# Side-chain replacements in a minibinder for an IDEAL domain protein

Target, an IDEAL domain-containing protein from Bacillaceae (possibly a single domain of it): MALQVGDWVYCVNVHQHTFGWLGFIEWIRPPECSVIFVRTRSNQPTRQERRMLLRYLEPAGIEGDWTSSELDVLINLALDTRDEEWFRDLIRRKGSDWVGNAL

Starting binder, 75 residues: SSWEQRLMRAVKRAEGLSDGEFSTFLQNLKALYLVYPVPDLKQIVVVAFKAAARQYPQRREKVEKVMRELPPISQ

Predicted complex (target, then binder):
């Protein structure tokens, strides 16, 4: 089981109203969870909480999950506490859009 | 949750911070609370503040002062 609280996910069940929506997991009580959806399938902003089965979800990765300013706050926390592993992970996440473009 | 684990690790690592560094750390926890969109995840940040107050009793008043600055969690 790869999904955890705070993970960004897509709803992949075609029978759900939220099919193709992007959200993050608020809590998990297997086999169910609660997702706060923040973007519709047409990428329009939203904010809707839905309970659903974990199997309806796939990981979305970090693209579009956090704004640059949100990632900067997390980076500052990793720097404040000298957490090299977390810092490297956050820089990789923030730079994933930039690495492809910067070359 | 990986976020809860990472925030608790950050609190544990704060043991070695100077007073100024600790104040900066608290302000960055507050910043995370303010930008984080989910009530349950905001609560994880509150748990981190409470853990810091318990683990560093000599700094408890400073932690509680910053906690009083947090707006209420709302849906």
């Amino acid at each position: 089981m790869a999904l955890q609280v705070g993970d960004w996910v897509y709803c992949v069940n075609v029978h759900q109203h939220t099919f193709g929506w992007l959200g993050f997991i608020e809590w998990i009580r297997p086999p169910e969870c609660s997702v706060i959806f923040v973007r519709t399938r047409s990428n329009q902003p939203t904010r809707q909480e839905r309970r659903m089965l974990l199997r309806y979800l796939e990981p979305a990765g970090i693209e579009g999950d956090w704004t640059s300013s949100e990632l900067d706050v997390l980076i500052n926390l990793a720097l404040d506490t000298r957490d090299e592993e977390w810092f490297r992970d956050l820089i990789r996440r923030k730079g994933s859009d930039w690495v492809g473009n910067a070359l | 949750s990986s976020w809860e684990q990472r925030l608790m690790r950050a609190v544990k690592r704060a043991e070695g911070l100077s007073d100024g560094e600790f104040s900066t750390f608290l302000q960055n926890l507050k910043a995370l609370y303010l930008v984080y969109p989910v009530p349950d995840l905001k609560q994880i940040v509150v748990v981190a503040f409470k853990a810091a107050a318990r683990q560093y009793p000599q700094r408890r008043e400073k932690v509680e002062k910053v906690m009083r600055e947090l707006p209420p969690i709302s849906q």

The site centres on a mostly helical stretch of the target, where Trp66, Val73, Leu74, Leu77 and Trp86 offer nonpolar surface among acidic residues. The binder's first helix meets the two tryptophans and pairs arginines with target Asp83 and Asp89. Its second helix covers the target from Glu70 to Arg82.

All structures here, and all gains, losses and ties, are computed rather than measured. Each round makes replacements in the reference, the best binder so far.

1. Does Ile44→Val weaken the interaction with the target? No, the predicted interaction is essentially unaffected. Neither side chain makes a lasting target contact from this position in the third helix, so the lost methyl group seems to matter little. The starting binder remains the reference.

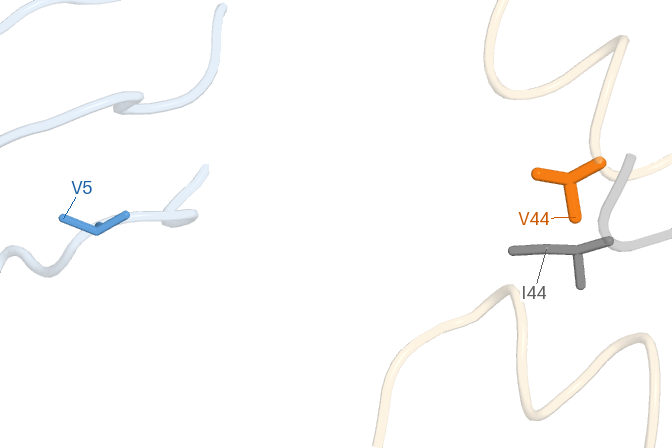
Ile44→Val and target Val5, with the old side chain gray, the new one orange and the target blue. Each close-up shows one of several predicted models, with close polar atoms joined by dashes; the description keeps to bonds found in a majority of the models.

2. Phe25→Thr: keep or toss? Toss; predicted binding worsens. Phe25, in the second helix, lies against target Leu77, Asp80 and Thr81. The variant cannot be placed reliably, perhaps because a short, branched threonine cannot cover the surface that a ring reaches.

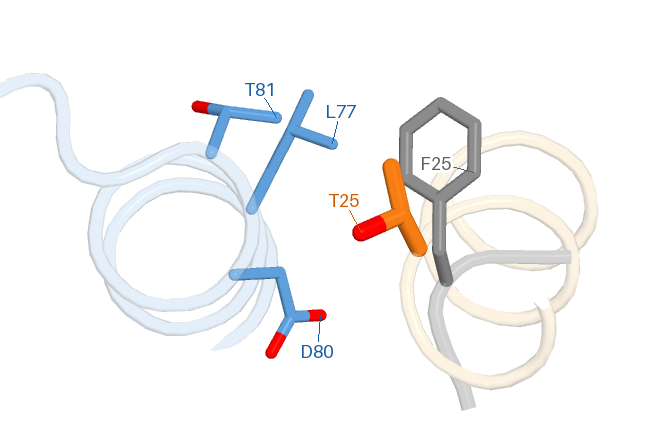
Phe25→Thr with target Leu77, Asp80 and Thr81.

3. Is binding diminished in the Asn28→Arg/Val38→Asn variant? Yes, it is predicted to be diminished. Asn28, in the second helix, rests on target Leu77 and hydrogen-bonds to Asp80, while the binder's loop residue Val38 only grazes target Phe24. No dependable binding arrangement emerges. Losing the close fit of Asn28 is a plausible cause, but the two effects cannot be separated.

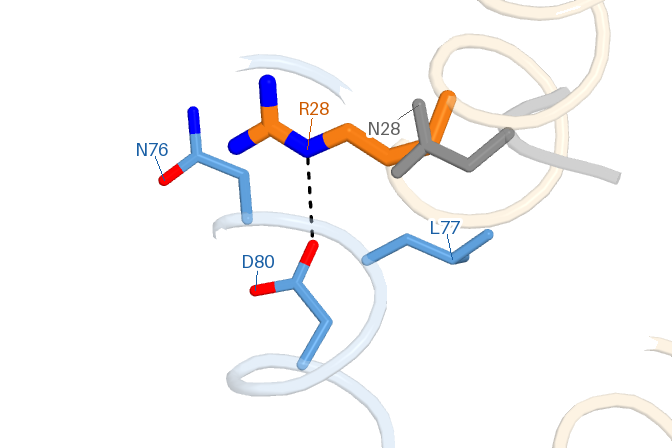
Asn28→Arg with target Asn76, Leu77 and Asp80.

4. Suppose a binder must be at least as good as the reference. Does Arg13→Pro/Ile44→Val clear that bar? No, its predicted binding falls short, and its placement is uncertain. Arg13, in the first helix, hydrogen-bonds to the backbone of target Arg82 and leans on Asp83. Proline cannot donate that bond and tends to break helices. Since Val44 alone is neutral in round 1, proline is the likely cause.

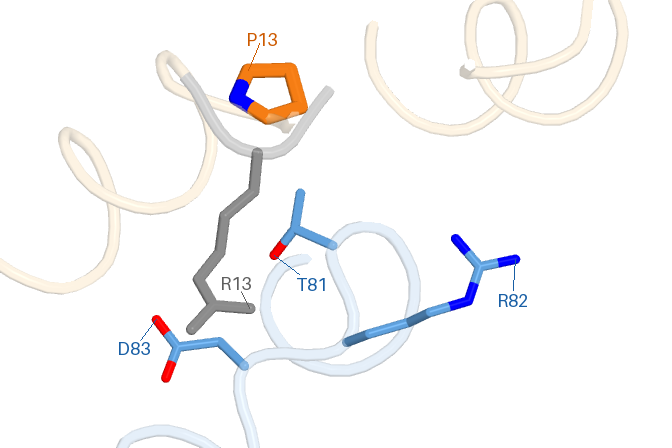
Arg13→Pro, overlaid on the reference pose, with target Thr81, Arg82 and Asp83.

5. Could Tyr36→Leu give the binder a tighter hold? Yes, the modelled hold is tighter. In the loop after the second helix, Tyr36 contacts target Trp66. Leucine keeps that contact and adds target Glu70, while binder Val35 gains target Ser69. The smaller side chain may settle more closely against the target's helix. Leu36 is carried forward.

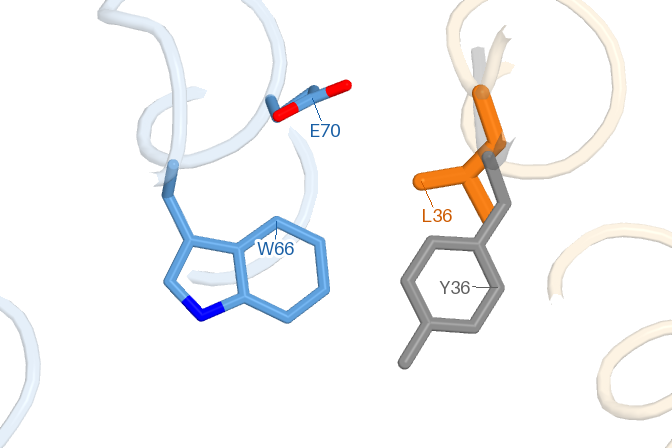
Tyr36→Leu with target Trp66 and Glu70.

6. Does Leu29→Phe/Pro37→Ile weaken the interaction? No, the computed interaction is about the same. Position 29, in the second helix, stays on target Leu77. In the loop, Pro37 skims target Glu70, whereas isoleucine meets Asn43 and Pro45. Elsewhere, binder Arg13 replaces Ala10 against target Thr81, binder Val38 gains target Arg39, and binder Arg6 loses a salt bridge to target Glu85. Gains and losses may cancel, and the reference stands.

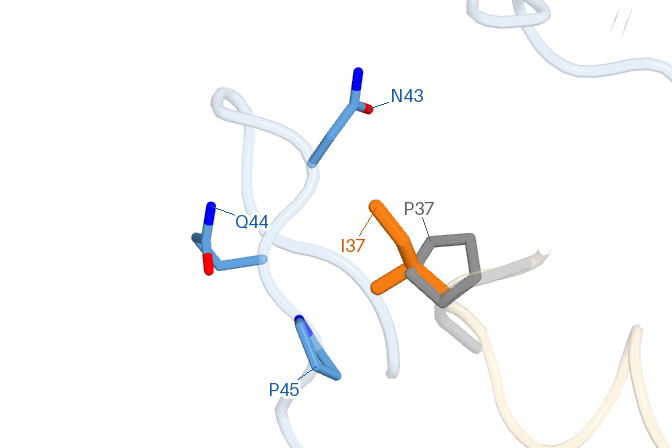
Pro37→Ile with target Asn43, Gln44 and Pro45, the old binder overlaid on the new pose.

7. Leu17→His: keep or toss? Toss; predicted binding is far worse, with no clear docking position. This loop leucine only brushes target Asp80 and Arg82, so its contacts do not explain the loss. It may help hold the binder's first two helices together, a role less suited to polar histidine.

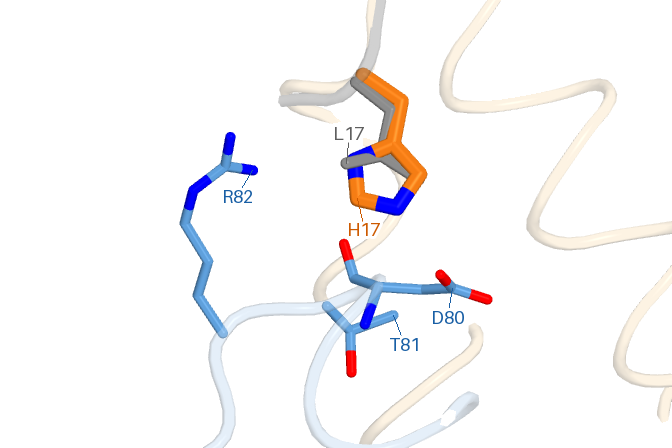
Leu17→His, overlaid on the reference pose, with target Asp80, Thr81 and Arg82.

8. Is binding diminished in the Arg6→Val variant? Yes, the predicted loss is large. From the first helix, Arg6 forms a salt bridge with target Glu85 and lies against Trp86. Valine has neither the charge nor the reach, which probably explains why the variant finds no convincing fit.

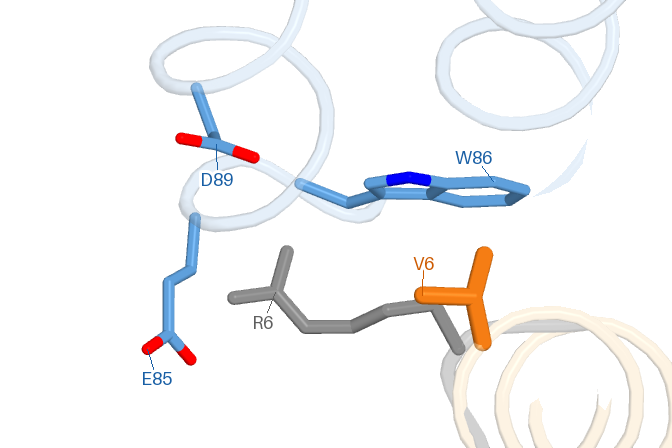
Arg6→Val, overlaid on the reference pose, with target Glu85, Trp86 and Asp89.

9. Does Arg6→Met/Phe25→His at least match the reference? No, its predicted binding falls far short, and its contacts are unresolved. Methionine is long but cannot form the salt bridge to target Glu85, while histidine brings a more polar ring to target Leu77, Asp80 and Thr81. Given round 8, losing Arg6 could be enough, so this result says little about histidine.

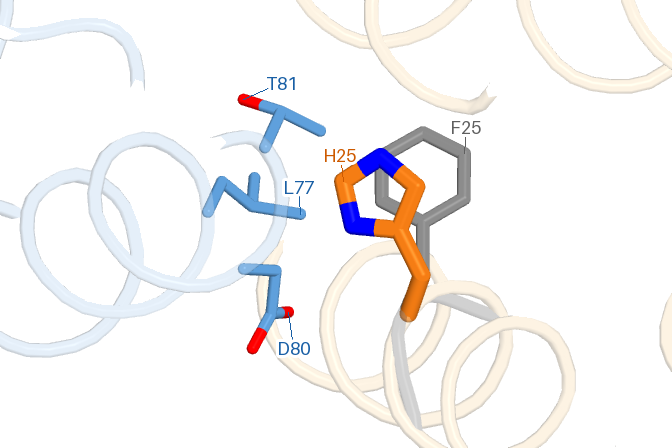
Phe25→His, overlaid on the reference pose, with target Leu77, Asp80 and Thr81.

10. Could Ser2→Gly tighten the hold? No, the modelled hold stays similar. Ser2, just ahead of the first helix, has no stable partner, and glycine scarcely reaches target Glu63. Little seems to be at stake, and serine stays.

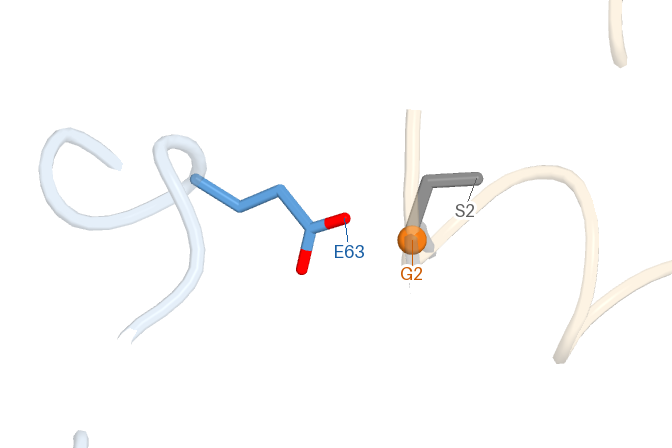
Ser2→Gly with target Glu63, the old binder overlaid on the new pose.

11. Does Trp3→Leu/Ile44→Val weaken the interaction? No, it is predicted to tighten. Leucine, like tryptophan, meets target Trp66 from the first helix, and position 44 still lacks a lasting contact. Round 1 points toward Leu3 as the source of the gain, but Leu3 is not tested alone, and the contacts offer no clear explanation. Both replacements join Leu36 in the reference.

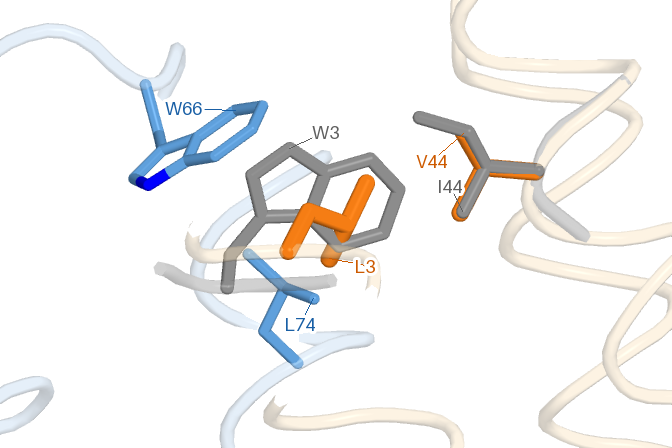
Trp3→Leu/Ile44→Val with target Trp66 and Leu74, the old binder overlaid on the new pose.

12. Arg13→Lys/Phe25→His: keep or toss? Either; predicted binding is about the same, so the reference stays. Lysine gives up hydrogen bonds to the backbone of target Thr81 and Arg82 but lies against Thr81 and Asp83. Histidine leaves target Leu77 and Thr81, yet stays on Asp80 and hydrogen-bonds to it. Binder Leu3, Glu4 and Asp40 also gain contacts with target Glu63, Arg47 and Trp8, respectively. These additions may offset the losses, and the tolerance of histidine supports blaming Met6 in round 9.

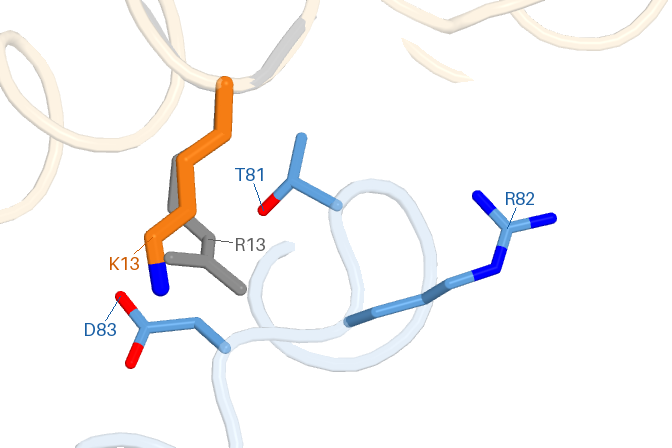
Arg13→Lys with target Thr81, Arg82 and Asp83, the old binder overlaid on the new pose.

13. Is binding diminished in the Leu7→Trp variant? Yes, computed binding drops sharply, leaving no trustworthy model of the complex. Leu7, in the first helix, makes only glancing contact with target Leu77 and Trp86. A bulky indole may crowd the interface or the binder's own core.

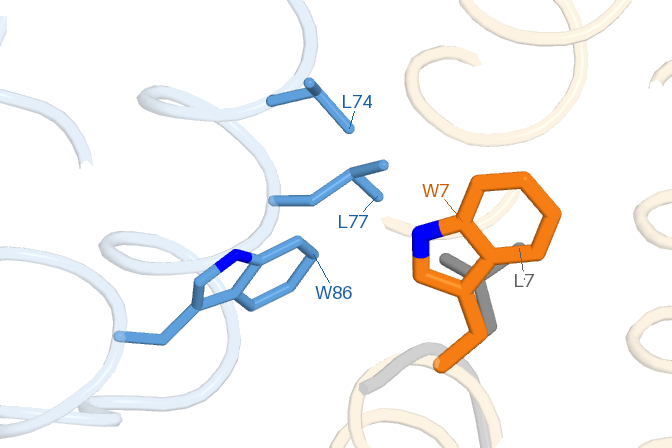
Leu7→Trp, overlaid on the reference pose, with target Leu74, Leu77 and Trp86.

14. Does Thr24→Tyr meet the bar set by the reference? Yes, it is predicted to match it. From the second helix, tyrosine rests against target Asp80, which threonine hardly reaches, and binder Ser1 gains target Trp8, Phe24 and Glu63. The extra contacts bring no evident benefit, and Thr24 stays.

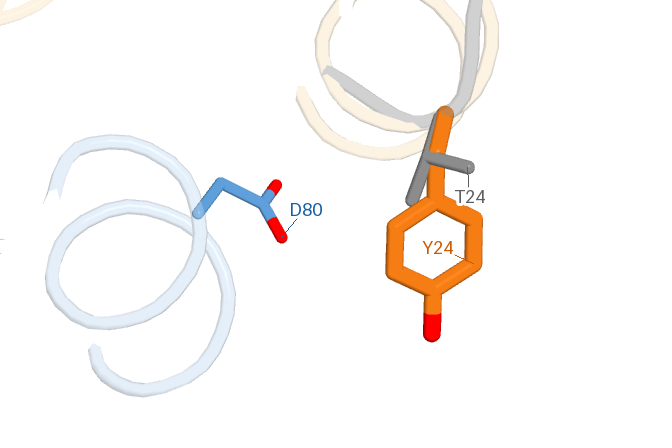
Thr24→Tyr with target Asp80, the old binder overlaid on the new pose.

15. Could Arg9→Lys/Asn28→Lys give a tighter hold? No, the expected hold is much looser, with no reliable placement. Arg9, in the first helix, forms salt bridges with target Asp83 and Glu85, which lysine may span less well. Asn28 fits against target Leu77 and Asp80, where a long cation also accompanies a loss in round 3. Either replacement, or both, could be responsible.

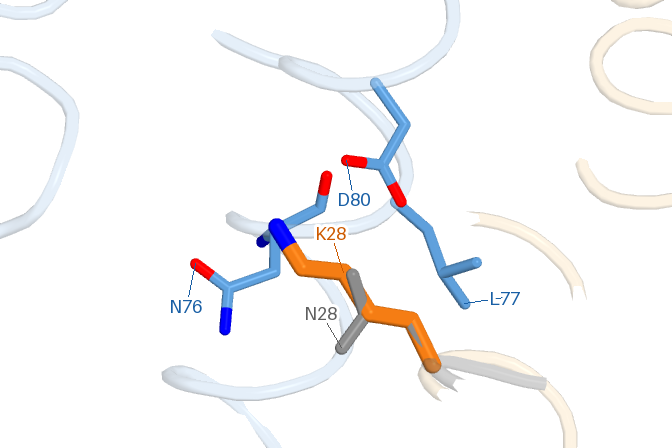
Asn28→Lys, overlaid on the reference pose, with target Asn76, Leu77 and Asp80.

16. Does Leu32→Ala weaken the interaction? Yes, the predicted interaction weakens. Leu32, in the second helix, nestles among target Val73, Leu74 and Leu77, whereas alanine only grazes Val73 and Leu77. Binder Leu3 picks up target Leu74, and binder Val35 trades target Ser69 for Val73, but this apparently cannot make up for the lost hydrophobic packing.

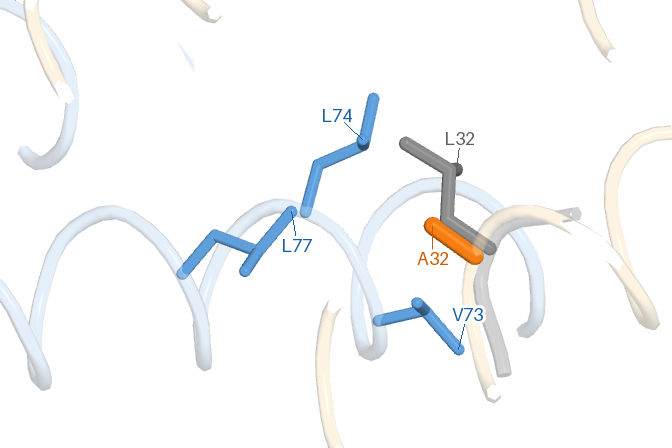
Leu32→Ala with target Val73, Leu74 and Leu77.

17. Glu4→Tyr: keep or toss? Keep; predicted binding improves greatly. Glu4, in the first helix, has no steady partner. Tyrosine lies across target Val5, Gly6, Phe24 and Glu26 and hydrogen-bonds to the Glu26 backbone. Binder Ser2, Leu3 and Gln5 also gain contacts with target Gly6, Glu63 and Val5, respectively. The ring probably anchors this end of the helix on the target's strands, and removing a negative charge near Glu26 may help.

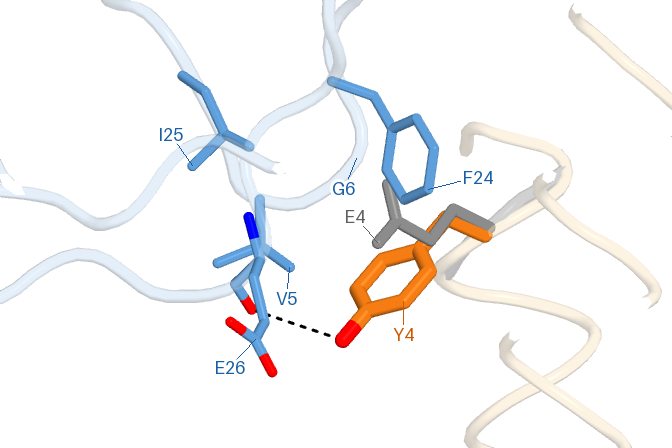
Glu4→Tyr with target Val5, Gly6, Phe24, Ile25 and Glu26, the old binder overlaid on the new pose.

The best design carries Trp3→Leu/Glu4→Tyr/Tyr36→Leu/Ile44→Val. Its interface is modelled with confidence, and it is predicted to bind far better than the start.

Its sequence: SSLYQRLMRAVKRAEGLSDGEFSTFLQNLKALYLVLPVPDLKQVVVVAFKAAARQYPQRREKVEKVMRELPPISQ

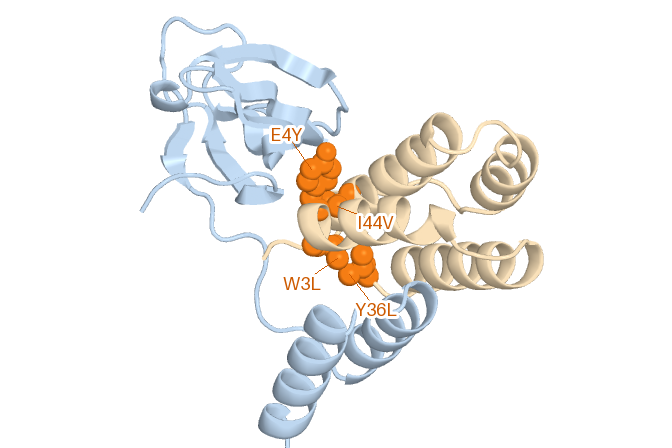
The final complex, with the target pale blue, the binder pale orange and the side chains that differ from the start as orange spheres.

Against this target, the predictions favor a binder that covers both the helical face and the neighbouring strands. On the strands, they favor tyrosine at binder position 4, combining ring packing with a hydrogen bond. On the helical face, they favor Leu32 against target Val73, Leu74 and Leu77, with leucine at 36, and probably at 3, against target Trp66. Near target Asp80, binder position 25 appears to need a ring, either phenylalanine or, in the company of Lys13, histidine. Asparagine is the safest choice at 28.

Along the target's acidic edge, the predictions favor Arg6, probably Arg9, and a long basic residue at binder position 13. They argue against removing the charge at 6, using short side chains at 25 or 32, and putting proline at 13, and less firmly against long cations at 28. Binder Leu7 and Leu17 are best preserved: although they hardly contact the target, tryptophan at 7 and histidine at 17 each carry a large predicted cost.